# Mutating a minibinder against a Thalassomonas type III secretion protein

The target is a type III secretion protein from Thalassomonas, or possibly one domain of it.

Target sequence: MFKKLQIDWLVLMANLYIQQEKFTKALCLLEAAQLQAPERADIKKGLAFTFLELGEGRRCLDVLKMLRDQPFSKDEKASLLLLQSRALWSCGDHDKAQRAIQARIAMLATEARG

Starting binder: MSRAERFKKFLRALGLIGEEEEDSTGADEEILKSFQEALDKLPDDMSAEEFIKALAKIVNEYEKRFKEYKRRKQ

In silico complex, binder last:
């Protein structure tokens, strides 16, 4: 099994592959990391993004459901809503995609401190 | 703002890339590049079990090289 530090290296390398737009390679690493540390939200964020870029919008949405219960910052939640909107749009659910954008706007408008 | 710039901002907000480029230390860049080259050599058609085994060997080897490289730079 992989040590915690080694999983960090897998995630780092997957993020580098994402930056290089090598999404199939990034997916292989992220799936291996997900098996080793299924609780890590950073792995799921990478998976969701990578699935979307590979045209797997439904799988992206499934991963995003797993992230809804995480204690993300407001900025992270806003970014995840944008990702959700993109995935919904790619699946043809344009009304739901617009609702996701509207939810992001409402979330940002309720900020208590700037 | 171009599509490419919007893409990078989105990745930063998700925490998938850093705000500054990852070129701060030469050791990290060299090790990461070697790590990527080793991963690129792996066949694309490996089973999940075969891939995990091969990945474990690569990760263990590069962990040792990283520790050795840092010791030498000290």
């Amino acid at each position: 099994m992989f040590k915690k530090l080694q999983i960090d290296w897998l995630v780092l390398m997957a993020n580098l592959y994402i930056q290089q737009e090598k999404f199939t390679k990034a997916l292989c690493l992220l799936e291996a990391a997900q098996l080793q540390a299924p609780e890590r939200a950073d792995i799921k964020k990478g998976l969701a993004f990578t699935f979307l870029e590979l045209g797997e919008g439904r799988r992206c949405l499934d991963v995003l459901k797993m992230l809804r219960d995480q204690p993300f910052s407001k900025d992270e939640k806003a970014s995840l809503l944008l990702l959700q909107s993109r995935a919904l749009w790619s699946c043809g659910d344009h009304d739901k995609a617009q609702r996701a954008i509207q939810a992001r706007i409402a979330m940002l408008a309720t900020e208590a401190r700037g | 703002m171009s599509r490419a710039e919007r893409f990078k901002k989105f990745l930063r907000a998700l925490g998938l890339i850093g705000e500054e480029e990852e070129d701060s230390t030469g050791a990290d860049e060299e090790i990461l590049k070697s790590f990527q080259e080793a991963l690129d050599k792996l066949p694309d058609d490996m089973s999940a079990e075969e891939f995990i085994k091969a990945l474990a060997k690569i990760v263990n080897e590069y962990e040792k090289r990283f520790k050795e490289y840092k010791r030498r730079k000290q």

Every complex here is a computed model, and every binding outcome is a prediction drawn from those models, not a measurement.

## The face around target Trp9 and Met13

The first mutant combines F35I and Q36W in binder helix 2. Phe35 rests on target Trp9 and Met13, while Gln36 lies against target Met13 and Tyr17 and hydrogen-bonds to Gln20. Predicted affinity is far lower. The model cannot place the binder reliably, so neither mutation can be singled out.

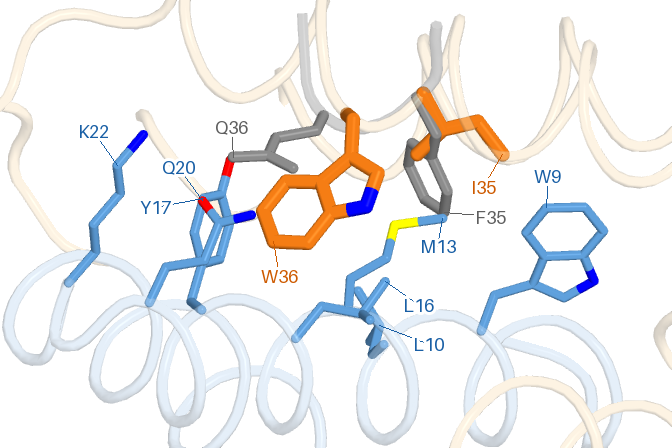
Q36W and F35I near target Trp9, Met13, Tyr17 and Gln20, with old side chains gray, new ones orange and target residues blue. Throughout, dashed lines are the polar contacts of just the one model drawn; the text goes by what most predictions agree on, which may be fewer bonds.

Next come E21Q and V59L. Binder Glu21 is in a loop with no lasting target contact, and Val59, in helix 3, touches target Gln6. The pair is predicted to boost binding and becomes the current lead. Leu59 reaches target Phe2, Trp9 and Leu10 as well as Gln6, while Gln21 stays clear of the target. The longer side chain probably fills a hydrophobic hollow better, though it is not tested alone.

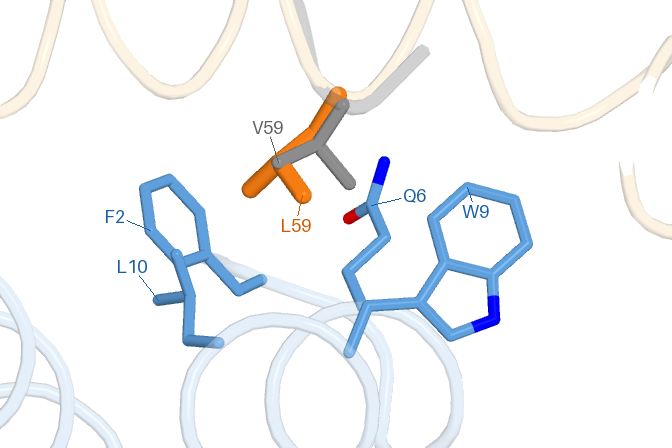
V59L among target Phe2, Gln6, Trp9 and Leu10.

I17M and F35R replace a loop isoleucine touching target Gln19 and the phenylalanine on target Met13. This mutant is inferior to the current lead by the score. Met17 keeps the Gln19 contact, but Arg35 finds no stable partner. A charged side chain is likely a poor substitute for a ring on this greasy surface.

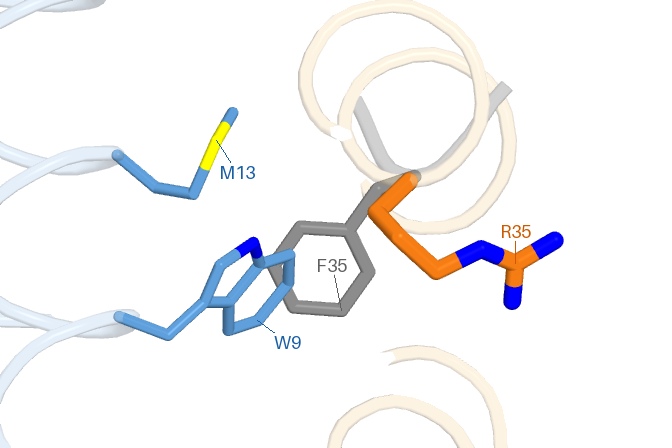
F35R beside target Trp9 and Met13.

With A13S and Y62L, the changes fall on a helix 1 alanine that grazes target Asp75, Glu76 and Ser79, and a helix 3 tyrosine that now has no consistent contact. Predicted affinity is higher, and both mutations are carried forward. Ser13 hydrogen-bonds to target Ser79, and Leu62 settles on target Trp9. Either could explain the gain: a small hydroxyl suits the polar patch, and leucine suits the indole ring.

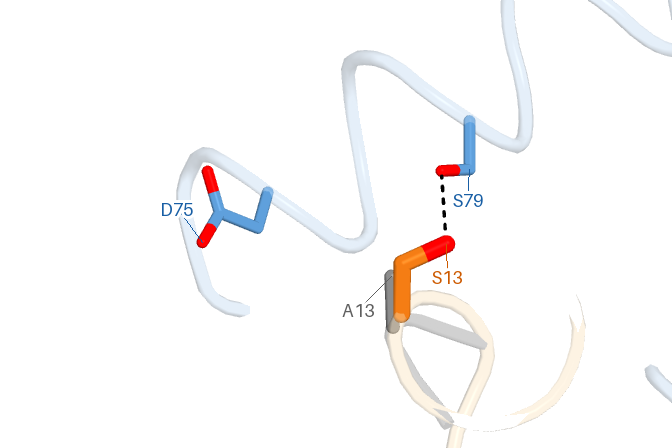
A13S next to target Asp75 and Ser79.

## The stretch from target Tyr17 to Leu29

Q36M removes the binder amide that bonds to target Gln20, and R71K changes a helix 3 arginine with no regular contact. The combination is computed to be unfavorable. Met36 keeps target Met13 and Tyr17, adds target Leu16 and makes a backbone hydrogen bond with Tyr17, while Lys71 stays free. However, the Gln20 bond is gone and binder Phe35 leaves target Trp9 and Leu10, which may outweigh the new packing.

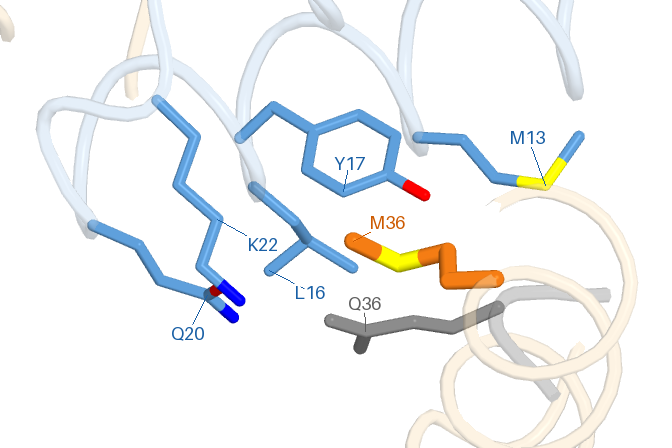
Q36M with target Met13, Leu16, Tyr17 and Gln20.

Another mutant carries D40E and L59A. Binder Asp40 hydrogen-bonds to target Tyr17 and forms a salt bridge with Lys25, and Leu59 occupies the hollow by target Phe2 and Trp9. Predicted affinity is lower. Glu40 keeps the salt bridge but misses Tyr17, binder Gln36 loses its Gln20 bond, and Ala59 touches only target Gln6. Both sites plausibly contribute, and the result fits a preference for leucine over smaller residues at 59.

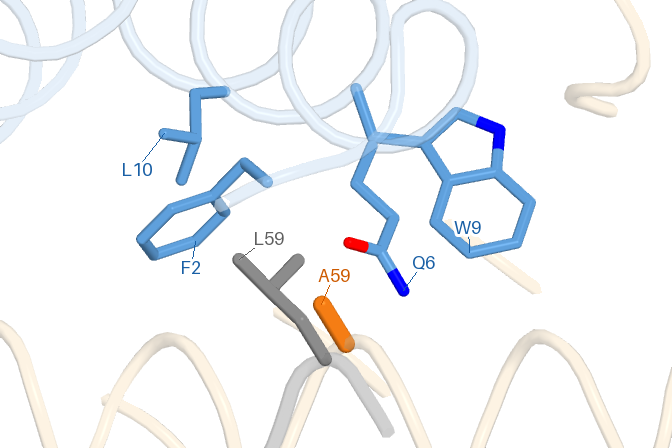
L59A among target Phe2, Gln6, Trp9 and Leu10.

D40P revisits that aspartate, together with F51Y at a helix 3 ring lying on target Cys28 and Leu29. These mutations are predicted to diminish binding. Pro40 has no lasting contact, binder Gln36 slips off target Tyr17 and Gln20, and Tyr51 retains only Cys28. Proline cannot replace the carboxylate's bonds and may distort helix 2, while the added hydroxyl may sit poorly in a nonpolar spot.

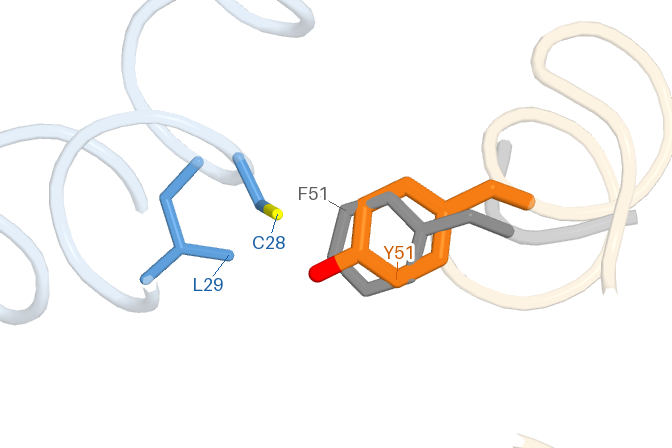
F51Y beside target Cys28 and Leu29.

I17Y enlarges the loop residue on target Gln19, and L55A shortens a helix 3 leucine that meets target Phe2, Leu10 and Leu29. By the score, the mutant is inferior. Tyr17 in the binder still touches Gln19, but Ala55 no longer holds onto the target, and binder Leu16 loses target Asn15 and Lys45. A gap at 55 is a likely cost, although the rearranged loop may matter too.

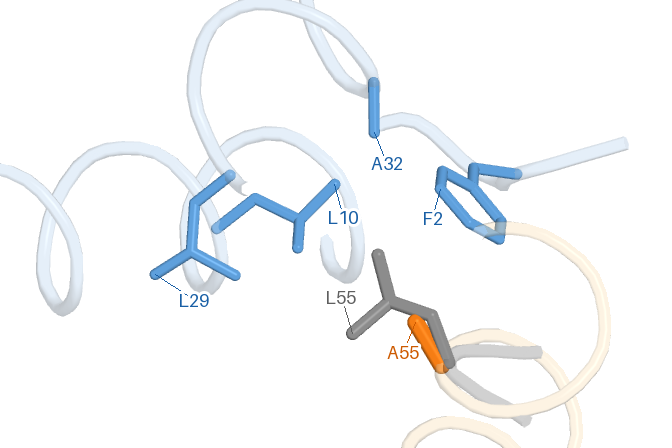
L55A with target Phe2, Leu10, Leu29 and Ala32.

The next pairing is L39F with E63V. Binder Leu39 sits on target Tyr17 and Leu29, and Glu63 touches target Trp9, forms a salt bridge with Lys3 and hydrogen-bonds to Gln6. The changes are computed to be unfavorable. Phe39 adds target Lys25, but binder Phe51 loses Leu29 and Phe35 trades Trp9 for Leu29. Val63 lies against Gln6 and Trp9 with neither polar bond. Crowding at 39 or the missing carboxylate could be responsible.

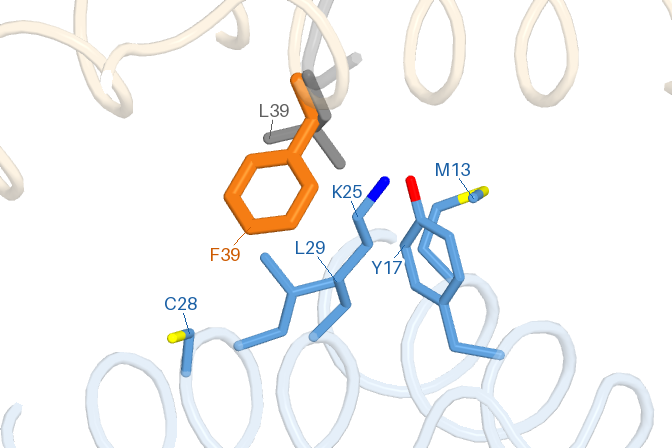
L39F near target Tyr17, Lys25, Cys28 and Leu29.

## Binder helix 1 and its loop

S13K replaces the serine bonded to target Ser79. L16A trims a loop leucine that contacts target Lys45, Gly46 and Phe49 and makes a backbone hydrogen bond with Asn15. Predicted affinity is lower than for the current lead. Lys13 only brushes target Glu76 and Ser79, forming no salt bridge despite the nearby acids, and Ala16 keeps just the backbone bond. Each mutation gives up an interaction, so the cost may be shared.

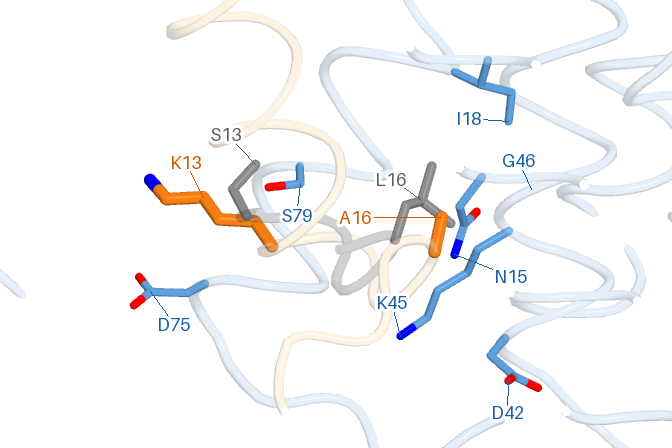
L16A and S13K with target Asn15, Lys45, Gly46, Asp75 and Ser79.

L14V and L55Y alter two well-embedded binder leucines. Leu14 touches target Phe49, Ser79, Leu80 and Leu83 and has a backbone hydrogen bond with Lys45, while Leu55 meets target Phe2, Leu10 and Leu29. The mutant is predicted to diminish binding sharply. The binder shifts position, leaving Val14 grazing target Leu5 and pulling binder Phe7 off Glu21, Phe23 and Phe49. Tyr55 keeps Phe2 and Leu10 and bonds to the target backbone at Gln6 and Leu10, but loses Leu29. A short, helix-disfavoring valine or an oversized tyrosine could drive the shift.

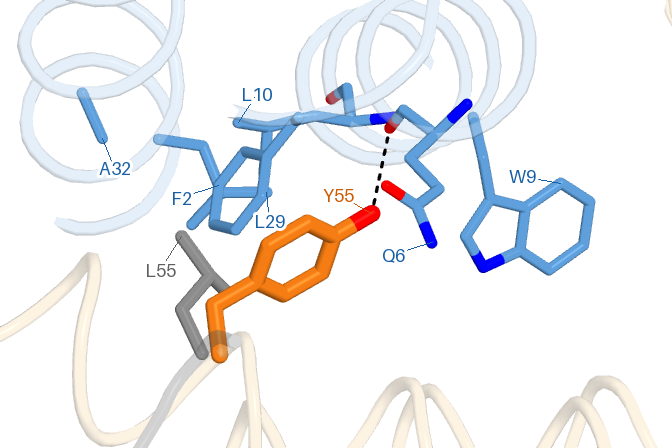
L55Y among target Phe2, Gln6, Leu10 and Leu29.

A4E and F7I both lie in helix 1. Binder Ala4 has no consistent contact, whereas Phe7 spreads over target Ile18, Gln19, Glu21, Phe23 and Phe49. This mutant is superior by the score and takes over as the current lead. Ile7 keeps Ile18, Glu21 and Phe49, and Glu4 barely reaches Gln19 and Glu21. Binder Arg3 now lies against Glu21, but Leu11 and Leu14 lose Phe49. The helix may seat more comfortably, though the contacts do not clearly explain the gain.

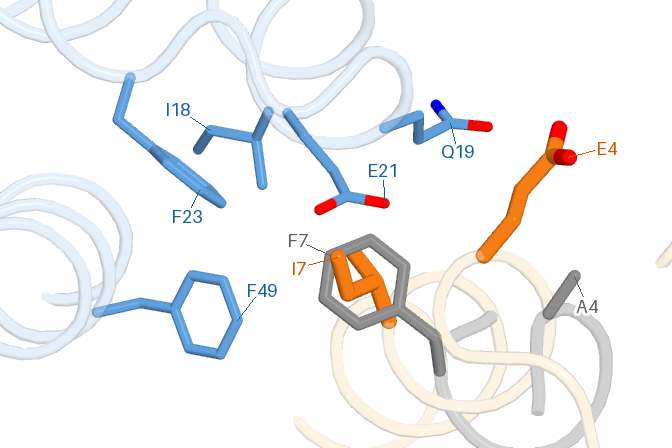
F7I and A4E near target Ile18, Gln19, Glu21, Phe23 and Phe49.

## Helices 2 and 3 and the interface rim

Q36M returns at the Gln20-bonding position, now with I52L, which changes a binder isoleucine on target Ala32. The pair is computed to be unfavorable. Leu52 keeps Ala32, and Met36 again gains target Leu16 and a backbone bond with Tyr17 while losing Gln20. Binder Phe35 comes off Trp9 and Leu10, and Phe51 off Leu29. The resemblance to the earlier Q36M mutant points toward the methionine.

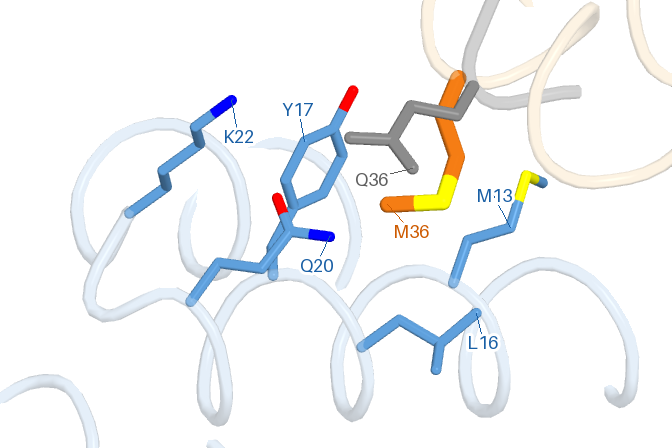
Q36M alongside target Met13, Leu16, Tyr17 and Gln20.

The same Q36M is then combined with F66Y, at a binder ring covering target Leu5 and Trp9. Predicted affinity is lower. Tyr66 preserves both contacts, and Met36 lies on target Met13, Leu16 and Tyr17 without a hydrogen bond. Binder Ile31 and Phe35 both lose Trp9, suggesting that helix 2 sits differently without its glutamine.

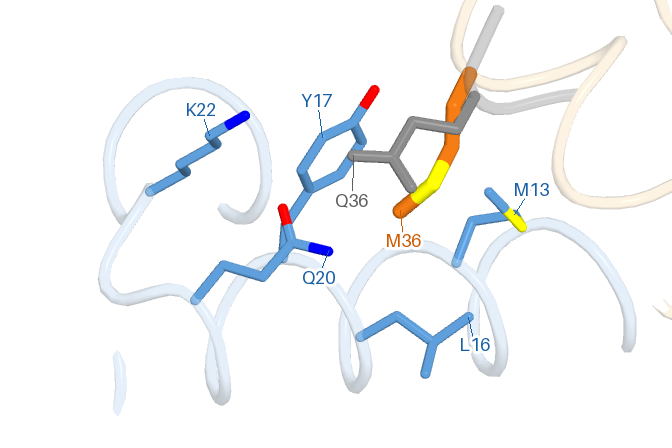
Q36M by target Met13, Leu16, Tyr17 and Gln20.

R3K changes the binder arginine that forms a salt bridge with target Glu21, and A48I enlarges a helix 3 alanine with no stable contact. Predicted affinity is essentially unchanged, so the current lead stays. Lys3 still touches Glu21 but pairs its charge with target Glu53. Ile48 reaches target Leu35, while binder Ile52 loses Ala32 and Leu55 loses Leu29. These exchanges may simply cancel.

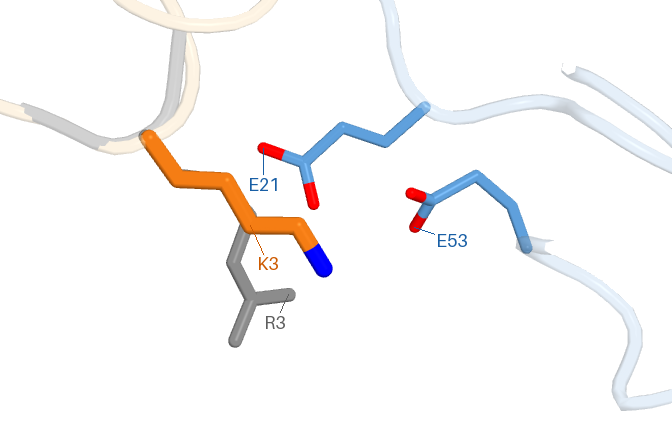
R3K with target Glu21 and Glu53.

L32M, at a binder leucine on target Leu12 and Met13, is paired with Q36M, which again removes the amide facing Gln20. The mutant is inferior by the score. Met32 holds the same contacts, while Met36 touches only target Leu16 and Tyr17, and binder Ile31 and Phe35 again lose Trp9. Q36M is never tested alone, but the same result with different partners makes it the likely cause.

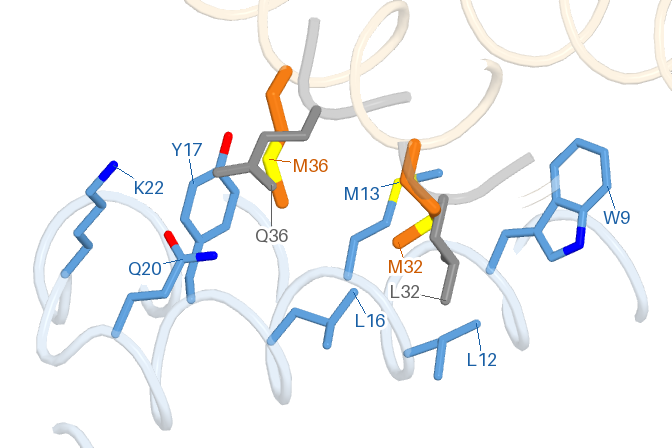
Q36M and L32M near target Leu12, Met13, Leu16, Tyr17 and Gln20.

L32F puts a ring in place of that leucine, and F66I removes the one on target Leu5 and Trp9. The result is computed to be about neutral, and neither mutation is kept. Phe32 adds Trp9 to Leu12 and Met13, whereas Ile66 keeps only Trp9. Both positions may accept various hydrophobic residues, or a gain at one may offset a loss at the other.

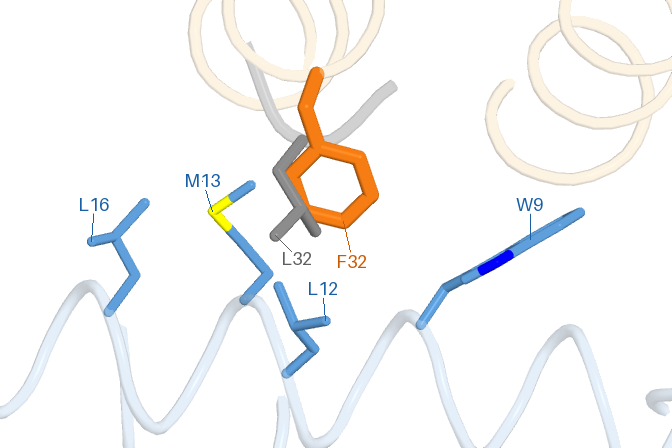
L32F with target Trp9, Leu12 and Met13.

L55M and L62F replace the binder leucine between target Phe2, Leu10 and Leu29 and the one on Trp9. Together they are predicted to diminish binding. Met55 keeps the original contacts, but Phe62 hardly reaches Trp9, and binder Leu59 loses Trp9 too. As with the starting tyrosine, a ring at 62 seems to fit less well than leucine, though methionine's flexibility could also carry a cost.

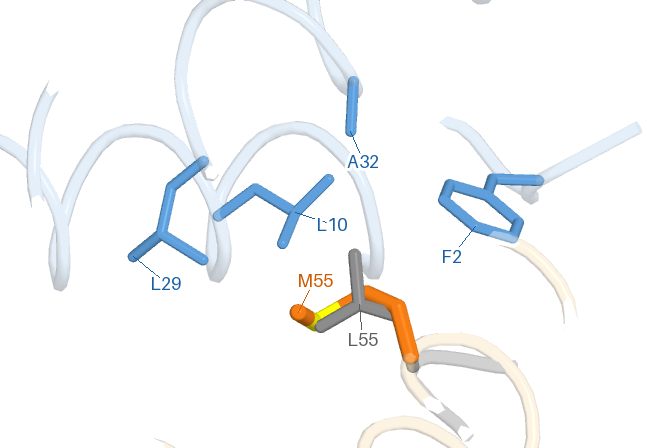
L55M among target Phe2, Leu10, Leu29 and Ala32.

## The whole interface

The best design carries A4E, F7I, A13S, E21Q, V59L and Y62L, and its predicted affinity is far higher than that of the starting binder, in a confidently modeled complex.

Final binder: MSREERIKKFLRSLGLIGEEQEDSTGADEEILKSFQEALDKLPDDMSAEEFIKALAKILNELEKRFKEYKRRKQ

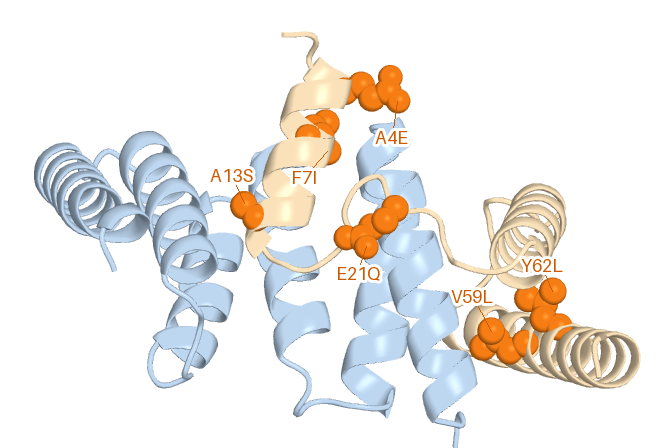
The final complex, with the target pale blue, the binder pale orange and the side chains that differ from the start as orange spheres.

The predictions favor well-fitted hydrophobic side chains over the target's Phe2, Trp9, Leu10, Met13 and Leu29: phenylalanine at binder positions 35 and 51, and leucine at 39, 55, 59 and 62. A second patch, spanning target Ile18, Lys45, Phe49 and Leu80, takes binder Ile7, Phe10, Leu11, Leu14 and Leu16. Binder positions 3, 32, 48 and 66 appear more tolerant.

Around these patches, the models favor specific polar partners: binder Gln36 for target Gln20, Asp40 for Tyr17 and Lys25, Glu63 for Lys3 and Gln6, and Ser13 for Ser79.

They disfavor trading those polar bonds for extra hydrophobic contact, shrinking the leucines at 14, 16, 55 or 59, and placing a charge at 35, a proline at 40 or a ring at 55 or 62. Because the mutations come in pairs, each single-position preference remains an inference.